Designing an antibody Fv against a BolA family regulator

The target was a BolA family transcriptional regulator from Pseudomonadota.

Target sequence: MHPDEIKKMIESNIPDSEVVVTGDGRHFEATVISSLFEGMSLLARQRHVYGTLGDNIHNGNIHALSIKAKTPSDRT

The starting binder was an antibody Fv: VH: EVKLVESGGGLVKPGGSLKLSCAASGFTLSRYPMSWIRQTPEKRLEWVATILALTGDSYYPDSVKGRFTISKDNARNTLYLQMSSLRSGDTALYYCTRLSETVGEEAVWGQGTTVTVSS VL: DVLMTQTPLSLPVSLGDQASISCRSSQSLYVSNYGNSLEWYLQKPGQSPKLLIYKASTRASGVPDRFSGSGSGTDFTLKISRVEAEDLGVYYCFQDLYGPLTFGSGTKLEIK

Here is the predicted structure of the unmutated complex.
Amino acid sequence: MHPDEIKKMIESNIPDSEVVVTGDGRHFEATVISSLFEGMSLLARQRHVYGTLGDNIHNGNIHALSIKAKTPSDRT
Amino acid sequence: EVKLVESGGGLVKPGGSLKLSCAASGFTLSRYPMSWIRQTPEKRLEWVATILALTGDSYYPDSVKGRFTISKDNARNTLYLQMSSLRSGDTALYYCTRLSETVGEEAVWGQGTTVTVSS
Amino acid sequence: DVLMTQTPLSLPVSLGDQASISCRSSQSLYVSNYGNSLEWYLQKPGQSPKLLIYKASTRASGVPDRFSGSGSGTDFTLKISRVEAEDLGVYYCFQDLYGPLTFGSGTKLEIK
Repeated sequence: MHPDEIKKMIESNIPDSEVVVTGDGRHFEATVISSLFEGMSLLARQRHVYGTLGDNIHNGNIHALSIKAKTPSDRT
Repeated sequence: EVKLVESGGGLVKPGGSLKLSCAASGFTLSRYPMSWIRQTPEKRLEWVATILALTGDSYYPDSVKGRFTISKDNARNTLYLQMSSLRSGDTALYYCTRLSETVGEEAVWGQGTTVTVSS
Repeated sequence: DVLMTQTPLSLPVSLGDQASISCRSSQSLYVSNYGNSLEWYLQKPGQSPKLLIYKASTRASGVPDRFSGSGSGTDFTLKISRVEAEDLGVYYCFQDLYGPLTFGSGTKLEIK
């Protein structure tokens, strides 16, 4: 799966987010910035991002995805 | 079969240190966020620490922040909890857990390891 | 912190009874495009907690359909339509949406 496909899925399900996805087709890193994450636990943020990807985690289309889910005030 | 087995509990004096281990089998520990949850003698369940999948970012409640450190050894498929400056209020049964990550992903708990902080 | 208030704290029943357990959170647990971030656990005597319900109403794998979860926002209910001996133990609600992650105080389901 291409990083751009992952980026589109996240953006479609978390509107007004800033999303960067890098990866080699098997291992990916995603940075997701959204005000939606204000007050959320780090676990809940990661779960929400994974939820945007549907079955692609379970069916193996995404082998590994590292997530940094941040608020706009956490931007780096 | 997915399984979590804790060890390293024991009796320790206030101010002491202890390192708990959790051996994971049936899954690759590094791919899941992992947590420690403790059960007090009064049977309350209290979250203690979480380490995120792959990034290794960790977070803690204020009651243990600065005293406890969650970590993992991916080569050994093992989660750790380093505890220091222990207090009587830390007396509990400590569970290693893989909490629900996504819809349909079941939480898994170990059997727990007991930590008793007593003078 | 999100307070998770369970009622009752003790629920004596006869086998075959219907049982109902309430959990109320001090903040809404609803998340757009996800649902309610509320879980129910059962801890049987001498065992670790086991997941029963996630997202407030979805049964975990292998959980009998006599267990049902309902509610939204701040008010949630676990129901057992016909209590069996294997259902006895302590029920906990749990939220992981807001830090710190918090549990309810538990409801002990026990024989009259």

Binder residues carry H: or L: for the heavy or light chain, and target residues have no prefix. Numbering runs sequentially along each chain, not by an antibody scheme.

The site comprised a loop (Gly39 to Ser41), the helix after it (including Leu42, Leu43, Arg47 and Tyr50), and a stretch leading into the strand around Leu65. Initially, the light chain faced the loop and Arg47, while the heavy chain covered the two leucines and reached the strand.

However plausible, all structures and binding effects here were computed, not measured. Each variant was made from, and compared with, the best design so far, called the incumbent.

1. Should H:L52Q and H:A53N be adopted, the prediction ran, the target would be held far more weakly. H:Leu52 had packed against Leu42 and Gln46, while H:Ala53 only grazed Gln46 and Tyr50. No reliable pose emerged. Two polar amides may have been costly to bury against this partly greasy helix face.

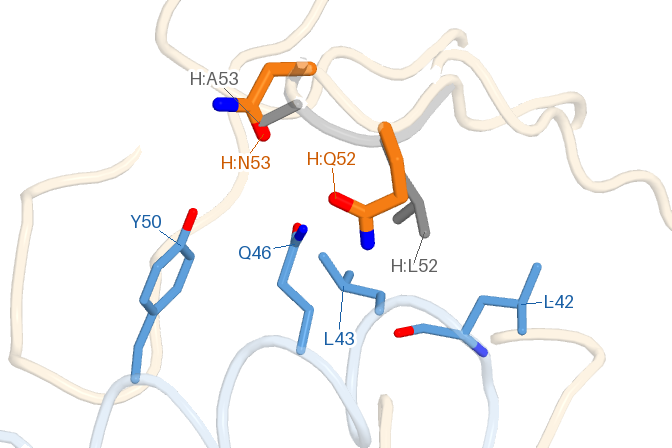
H:L52Q and H:A53N laid onto the earlier pose near Leu42, Leu43, Gln46 and Tyr50, with old side chains gray, new ones orange and target residues blue. Dashes in these pictures mark polar contacts in a single prediction; the discussion ignores those that don't recur across predictions.

2. The variant with H:D57S, L:Y34D, L:L97S and L:L101V came next, and its predicted binding was far weaker than the incumbent's. H:Asp57 had formed a salt bridge with Lys68, L:Tyr34 had rested on Arg47, and L:Leu97 on Met40. The new pose was uncertain, but losing a charge and so much packing surface plausibly added up.

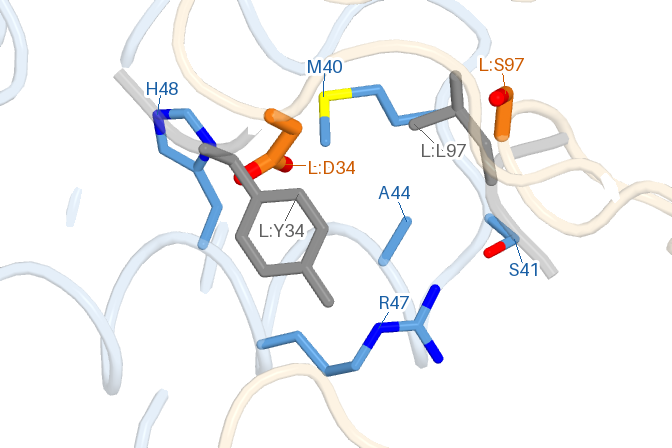
L:L97S and L:Y34D beside Met40, Ser41, Arg47 and His48.

3. When H:Y59W, L:V31I, L:Y34D and L:Y98N were introduced, modelled binding weakened. All four original residues had touched the target, with H:Tyr59 packing on Ser41 and Leu42 and hydrogen-bonding to the Leu43 backbone. Tryptophan is bulkier and lacks that hydroxyl, though without a trustworthy pose the cause stayed open.

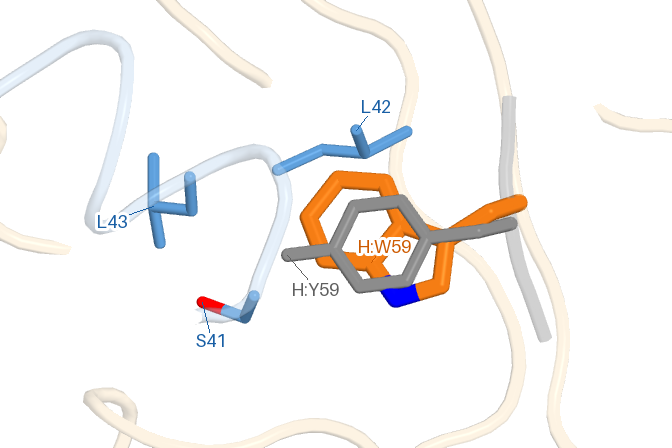
H:Y59W beside Ser41, Leu42 and Leu43.

4. For H:A53G, H:E105D, L:D96L and L:L97I, predicted affinity fell far below the incumbent's. L:Asp96 had formed a salt bridge with Arg47, which leucine cannot do. L:Leu97 had packed on Met40 and made a backbone hydrogen bond with Ser41, an arrangement that branching near the backbone might disturb. The complex could not be placed confidently.

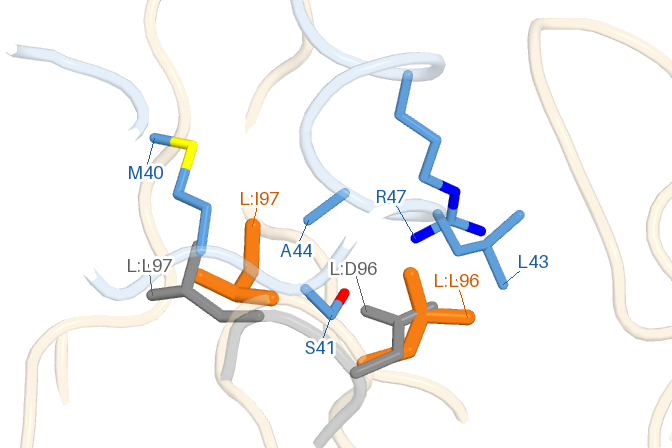
L:D96L and L:L97I near Met40, Ser41, Leu43 and Arg47.

5. The computed change in binding for H:L52Y, H:Y59F, L:Y34G and L:S37K was a large decrease. No dependable pose was found, but there were several possible reasons. The hydroxyls through which H:Tyr59 and L:Ser37 could bond to the target were gone, as was the ring that L:Tyr34 laid on Arg47. Lysine also brought positive charge to a position facing that arginine.

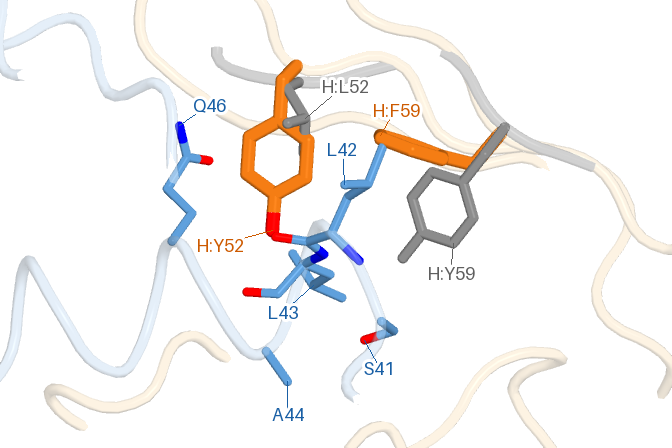
H:Y59F and H:L52Y laid onto the earlier pose near Ser41, Leu42, Leu43 and Gln46.

6. Against the target, the form with H:R31Q, H:L52I, L:Y98L and L:G99L was predicted to perform far worse than the incumbent. H:Arg31 had hydrogen-bonded to both the backbone and side chain of His63, and the shorter glutamine might not reach. L:Tyr98 and L:Gly99 had lain by Gly39. The pose was too doubtful to separate these effects.

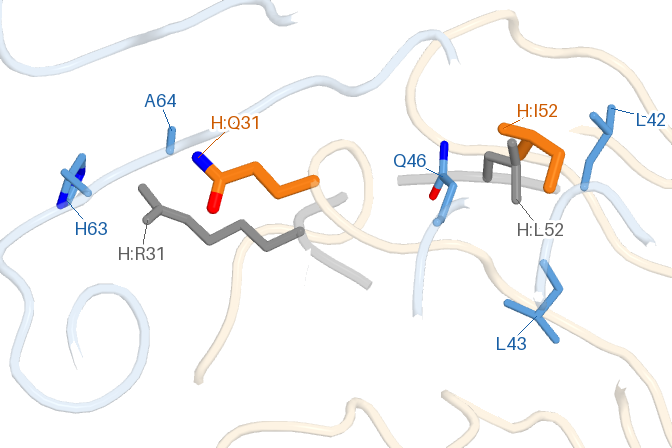
H:L52I and H:R31Q with Leu42, Gln46, His63 and Ala64.

7. With H:L99M and H:E101Q adopted, the model held the target more tightly. H:Leu99 had only brushed Leu43, whereas the longer, flexible methionine packed against it. Position H:101 remained at the fringe. H:Leu52 also reached Leu43, and H:Ser100 gained hydrogen bonds to Arg47, while L:Ser37 lost its own. Better burial of Leu43 may have helped, and both replacements entered the incumbent.

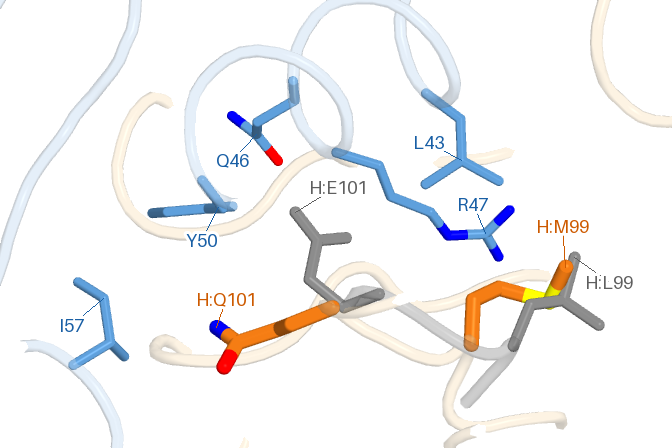
H:E101Q and H:L99M near Leu43, Arg47, Tyr50 and Ile57.

8. The variant with H:L52Y and H:Q101W was assessed next, and its computed binding was far weaker than the incumbent's. H:Leu52 had been nestled against Leu42, Leu43 and Gln46, while H:Gln101 lay just within reach of Arg47, Tyr50 and Ile57. Either large ring may have crowded the helix, although no credible pose was available to show it.

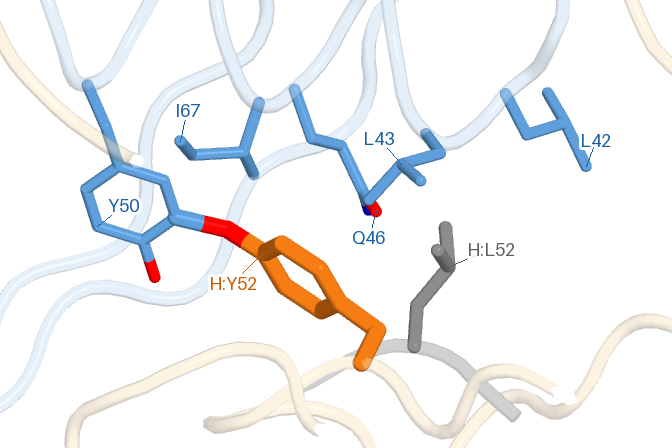
H:L52Y beside Leu42, Leu43, Gln46 and Tyr50.

9. When H:A53R and L:D96K were introduced, predicted binding weakened sharply. Lysine reversed the charge that had paired with Arg47, and arginine put a long cation where alanine had sat near Gln46 and Tyr50. Repulsion and crowding were reasonable guesses, since the pose remained unresolved.

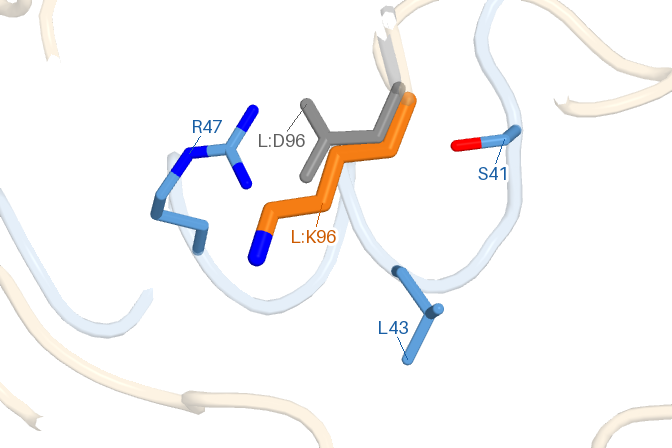
L:D96K beside Ser41, Leu43 and Arg47.

10. For L:L97A and L:G99L, modelled affinity was greatly diminished. L:Ala97 kept the backbone hydrogen bond with Ser41 but no longer packed on Met40. L:Leu99 gained contact with Ser41, while the H:Asp57 salt bridge to Lys68 disappeared. The result suggested that the backbone bond could not stand in for hydrophobic cover over Met40, though replacing a flexible glycine may also have cost something.

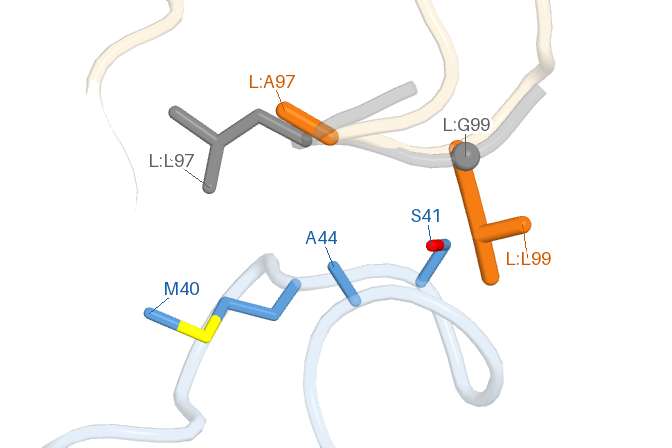
L:L97A and L:G99L near Met40, Ser41 and Ala44.

11. The predicted change in binding for H:T55N and H:G104F was an increase. H:Thr55 had leaned on Lys68, whereas asparagine hydrogen-bonded to the Ile67 backbone, a natural partner for an amide. H:Gly104 had made no lasting contact, but phenylalanine packed on Asp55 and His58. Either addition could have helped, and both were carried forward.

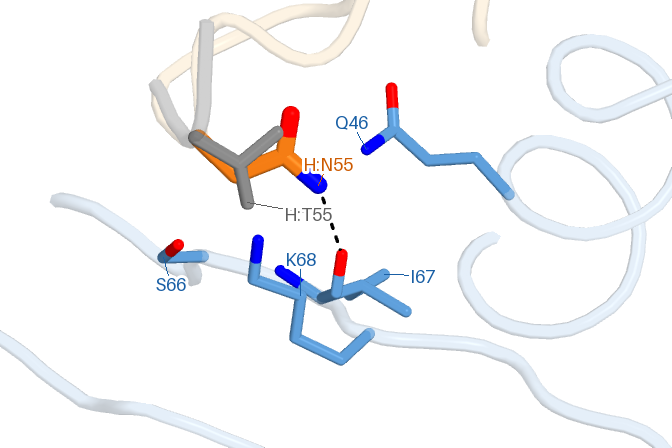
H:T55N near Ser66, Ile67 and Lys68.

12. The form with H:S58V, H:E105I, L:L97V and L:Y98K was computed to perform far worse than the incumbent. Both heavy-chain positions were peripheral. L:Val97 kept the Ser41 backbone bond but lost Met40, just as alanine had, and L:Lys98 merely skimmed Gly39, where tyrosine had packed. Looser cover of this loop was a likely explanation.

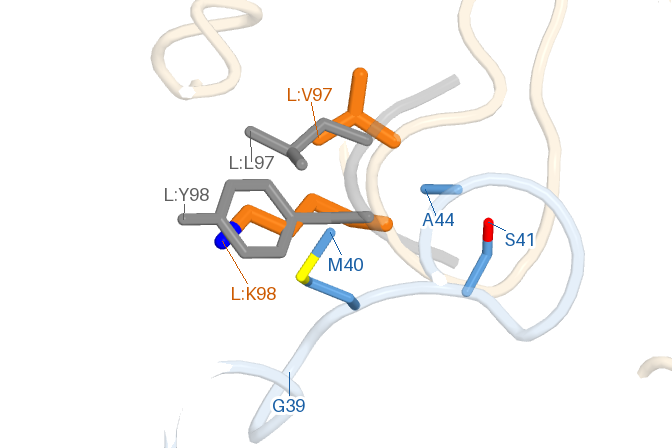
L:L97V and L:Y98K beside Gly39, Met40 and Ser41.

13. With H:L52I and L:Y98H adopted, the target was expected to be held about equally tightly. Isoleucine kept Leu42 and Gln46 but lost Leu43, and histidine exchanged packing on Gly39 for a hydrogen bond to its backbone. Both replacements preserved the general character of the side chain, perhaps explaining the tolerance. The incumbent was unchanged.

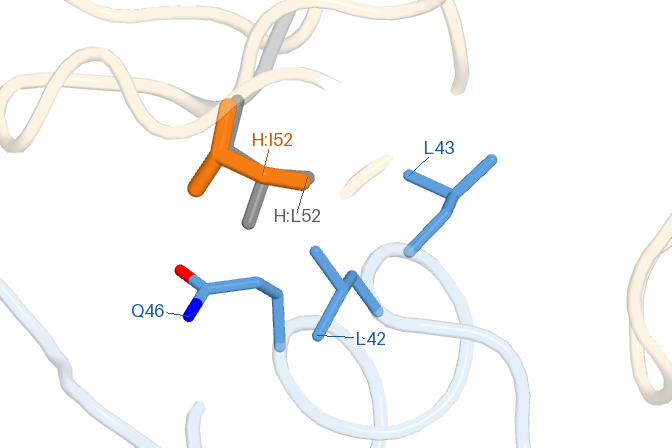
H:L52I beside Leu42, Leu43 and Gln46.

14. The next variant carried H:A53P, H:V103H, H:E106M and L:Y34K, and its predicted binding was far stronger than the incumbent's. The pose shifted. L:Tyr34 had rested on Arg47, whereas lysine reached the Asn13 backbone with a hydrogen bond and packed on His48. H:Pro53 gave up alanine's backbone bond to Gln46 and lay against Tyr50, a common pairing of proline with an aromatic ring. H:His103 only grazed Arg47, and H:Met106 made no steady contact.

Elsewhere, H:Arg31 gained backbone partners at Ile57 and Ile62, and H:Thr50 met Leu43, while H:Leu52 left both leucines. The gain may have come from this reseating as a whole, and all four replacements were kept.

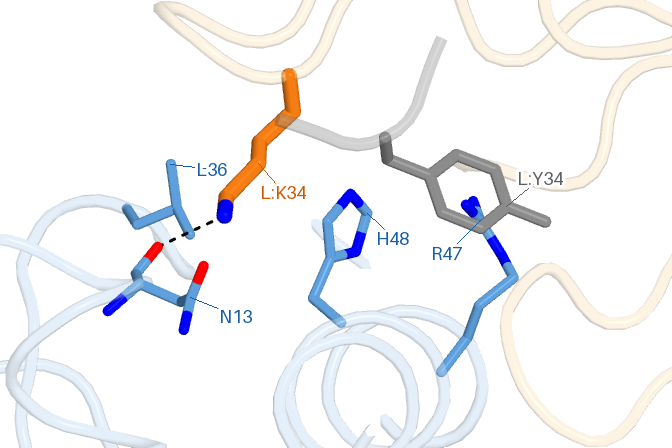
L:Y34K with Asn13, Leu36, Arg47 and His48.

15. When H:Y59D and L:S37D were introduced, computed binding weakened greatly. L:Asp37 turned a hydrogen bond with Arg47 into a salt bridge, but H:Asp59 lost tyrosine's contact with Leu43 and placed a charge against Leu42. The pose moved, separating H:Pro53 from Tyr50 and H:Arg31 from Ile57 and Ile62. The new ion pair apparently could not offset these losses.

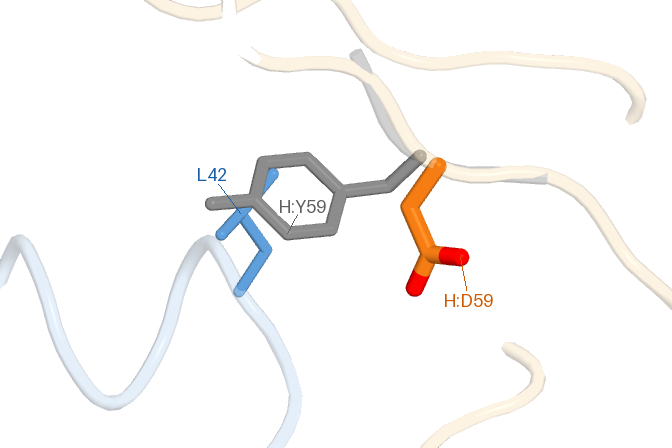
H:Y59D beside Leu42, with the old binder laid onto the new pose.

16. For L:D96N and L:Y98H, predicted affinity stayed about level with the incumbent's. Asparagine replaced the Arg47 salt bridge with a hydrogen bond, keeping the packing and backbone bond there. Histidine again bonded to the Gly39 backbone. A polar partner for Arg47 thus seemed sufficient at L:96, even without charge. Neither replacement was carried forward.

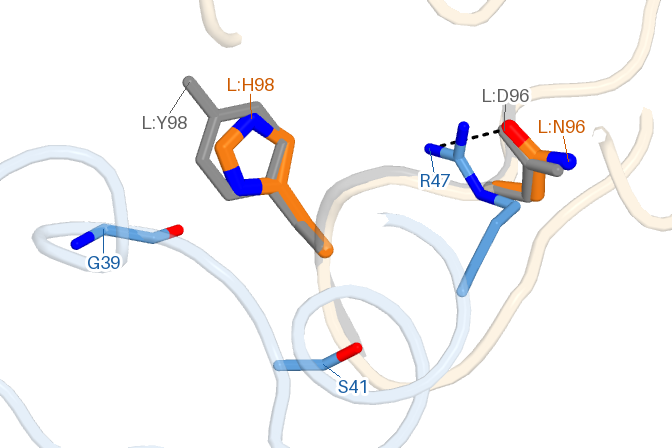
L:D96N and L:Y98H near Gly39, Ser41 and Arg47.

17. The modelled change in binding for L:K34G and L:S37A was a large decrease. Glycine lost the Asn13 hydrogen bond and most contact with His48, and alanine could not hydrogen-bond to Arg47. L:Asn33 took over the Asn13 bond, but H:Arg31 lost Ile62 and His63. Trimming these light-chain side chains may have loosened the wider interface.

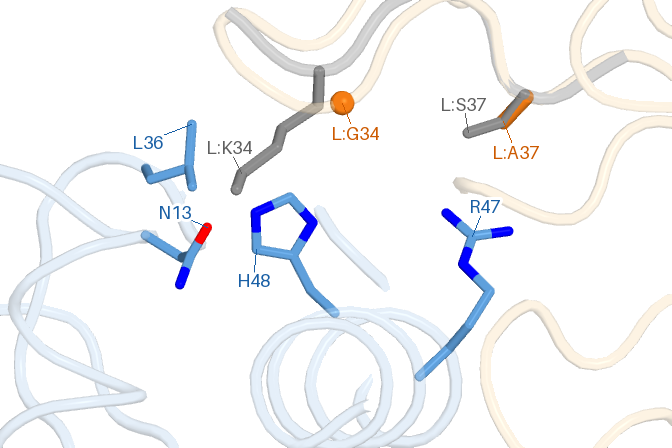
L:K34G and L:S37A near Asn13, Arg47 and His48.

18. The form with H:T50S and H:L52Q was predicted to perform far worse than the incumbent. H:Thr50 had packed on Leu43, and H:Leu52 on Gln46. No convincing pose was obtained. Removing a methyl group and adding an amide made this patch more polar, which probably suited the helix poorly, as in variant 1.

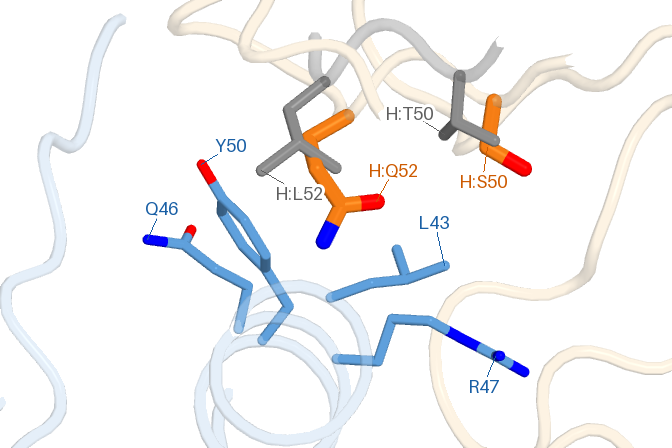
H:L52Q and H:T50S near Leu43, Gln46, Arg47 and Tyr50.

The best design overall was variant 14, with a confidently modelled interface and far stronger predicted binding than the start. It carried H:A53P, H:T55N, H:L99M, H:E101Q, H:V103H, H:G104F, H:E106M and L:Y34K.

Final sequence: VH: EVKLVESGGGLVKPGGSLKLSCAASGFTLSRYPMSWIRQTPEKRLEWVATILPLNGDSYYPDSVKGRFTISKDNARNTLYLQMSSLRSGDTALYYCTRMSQTHFEMAVWGQGTTVTVSS VL: DVLMTQTPLSLPVSLGDQASISCRSSQSLYVSNKGNSLEWYLQKPGQSPKLLIYKASTRASGVPDRFSGSGSGTDFTLKISRVEAEDLGVYYCFQDLYGPLTFGSGTKLEIK

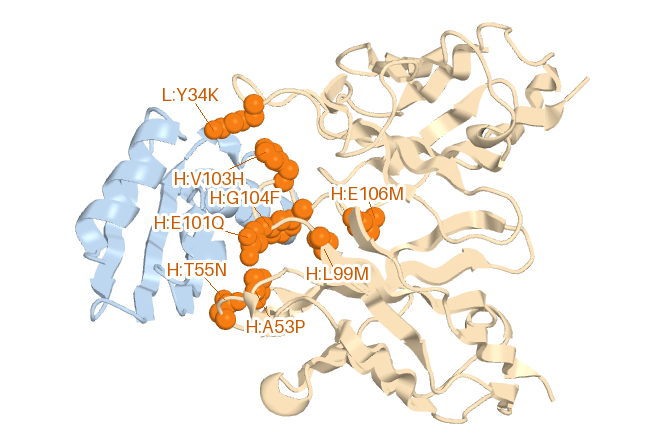
The whole final complex, with the target pale blue, the binder pale orange and side chains differing from the start as orange spheres.

Since replacements were never tested singly, the preferences of each position remained inferences. Along the helix, the predictions favored close, largely nonpolar packing: H:Thr50 and H:Tyr59 over Leu43, leucine or isoleucine at H:52 against Gln46, and H:Pro53 on Tyr50. In the final pose, H:Phe104 covered Leu43, Arg47 and Tyr50, and H:Gln101 lay on Ile57 and His58. On the loop, they favored leucine at L:97 for Met40, and tyrosine or histidine at L:98 for Gly39.

Around this core they favored polar partners: aspartate or asparagine at L:96 and serine at L:37 for Arg47, and the long L:Lys34 and H:Arg31 for exposed target backbone. H:Leu54 both packed on Leu65 and bonded to its backbone.

The predictions disfavored variants with glutamine or tyrosine at H:52, substitutes for H:Tyr59 or L:Leu97, glycine or aspartate at L:34, leucine at L:96, or lysine facing Arg47 from L:37 or L:96.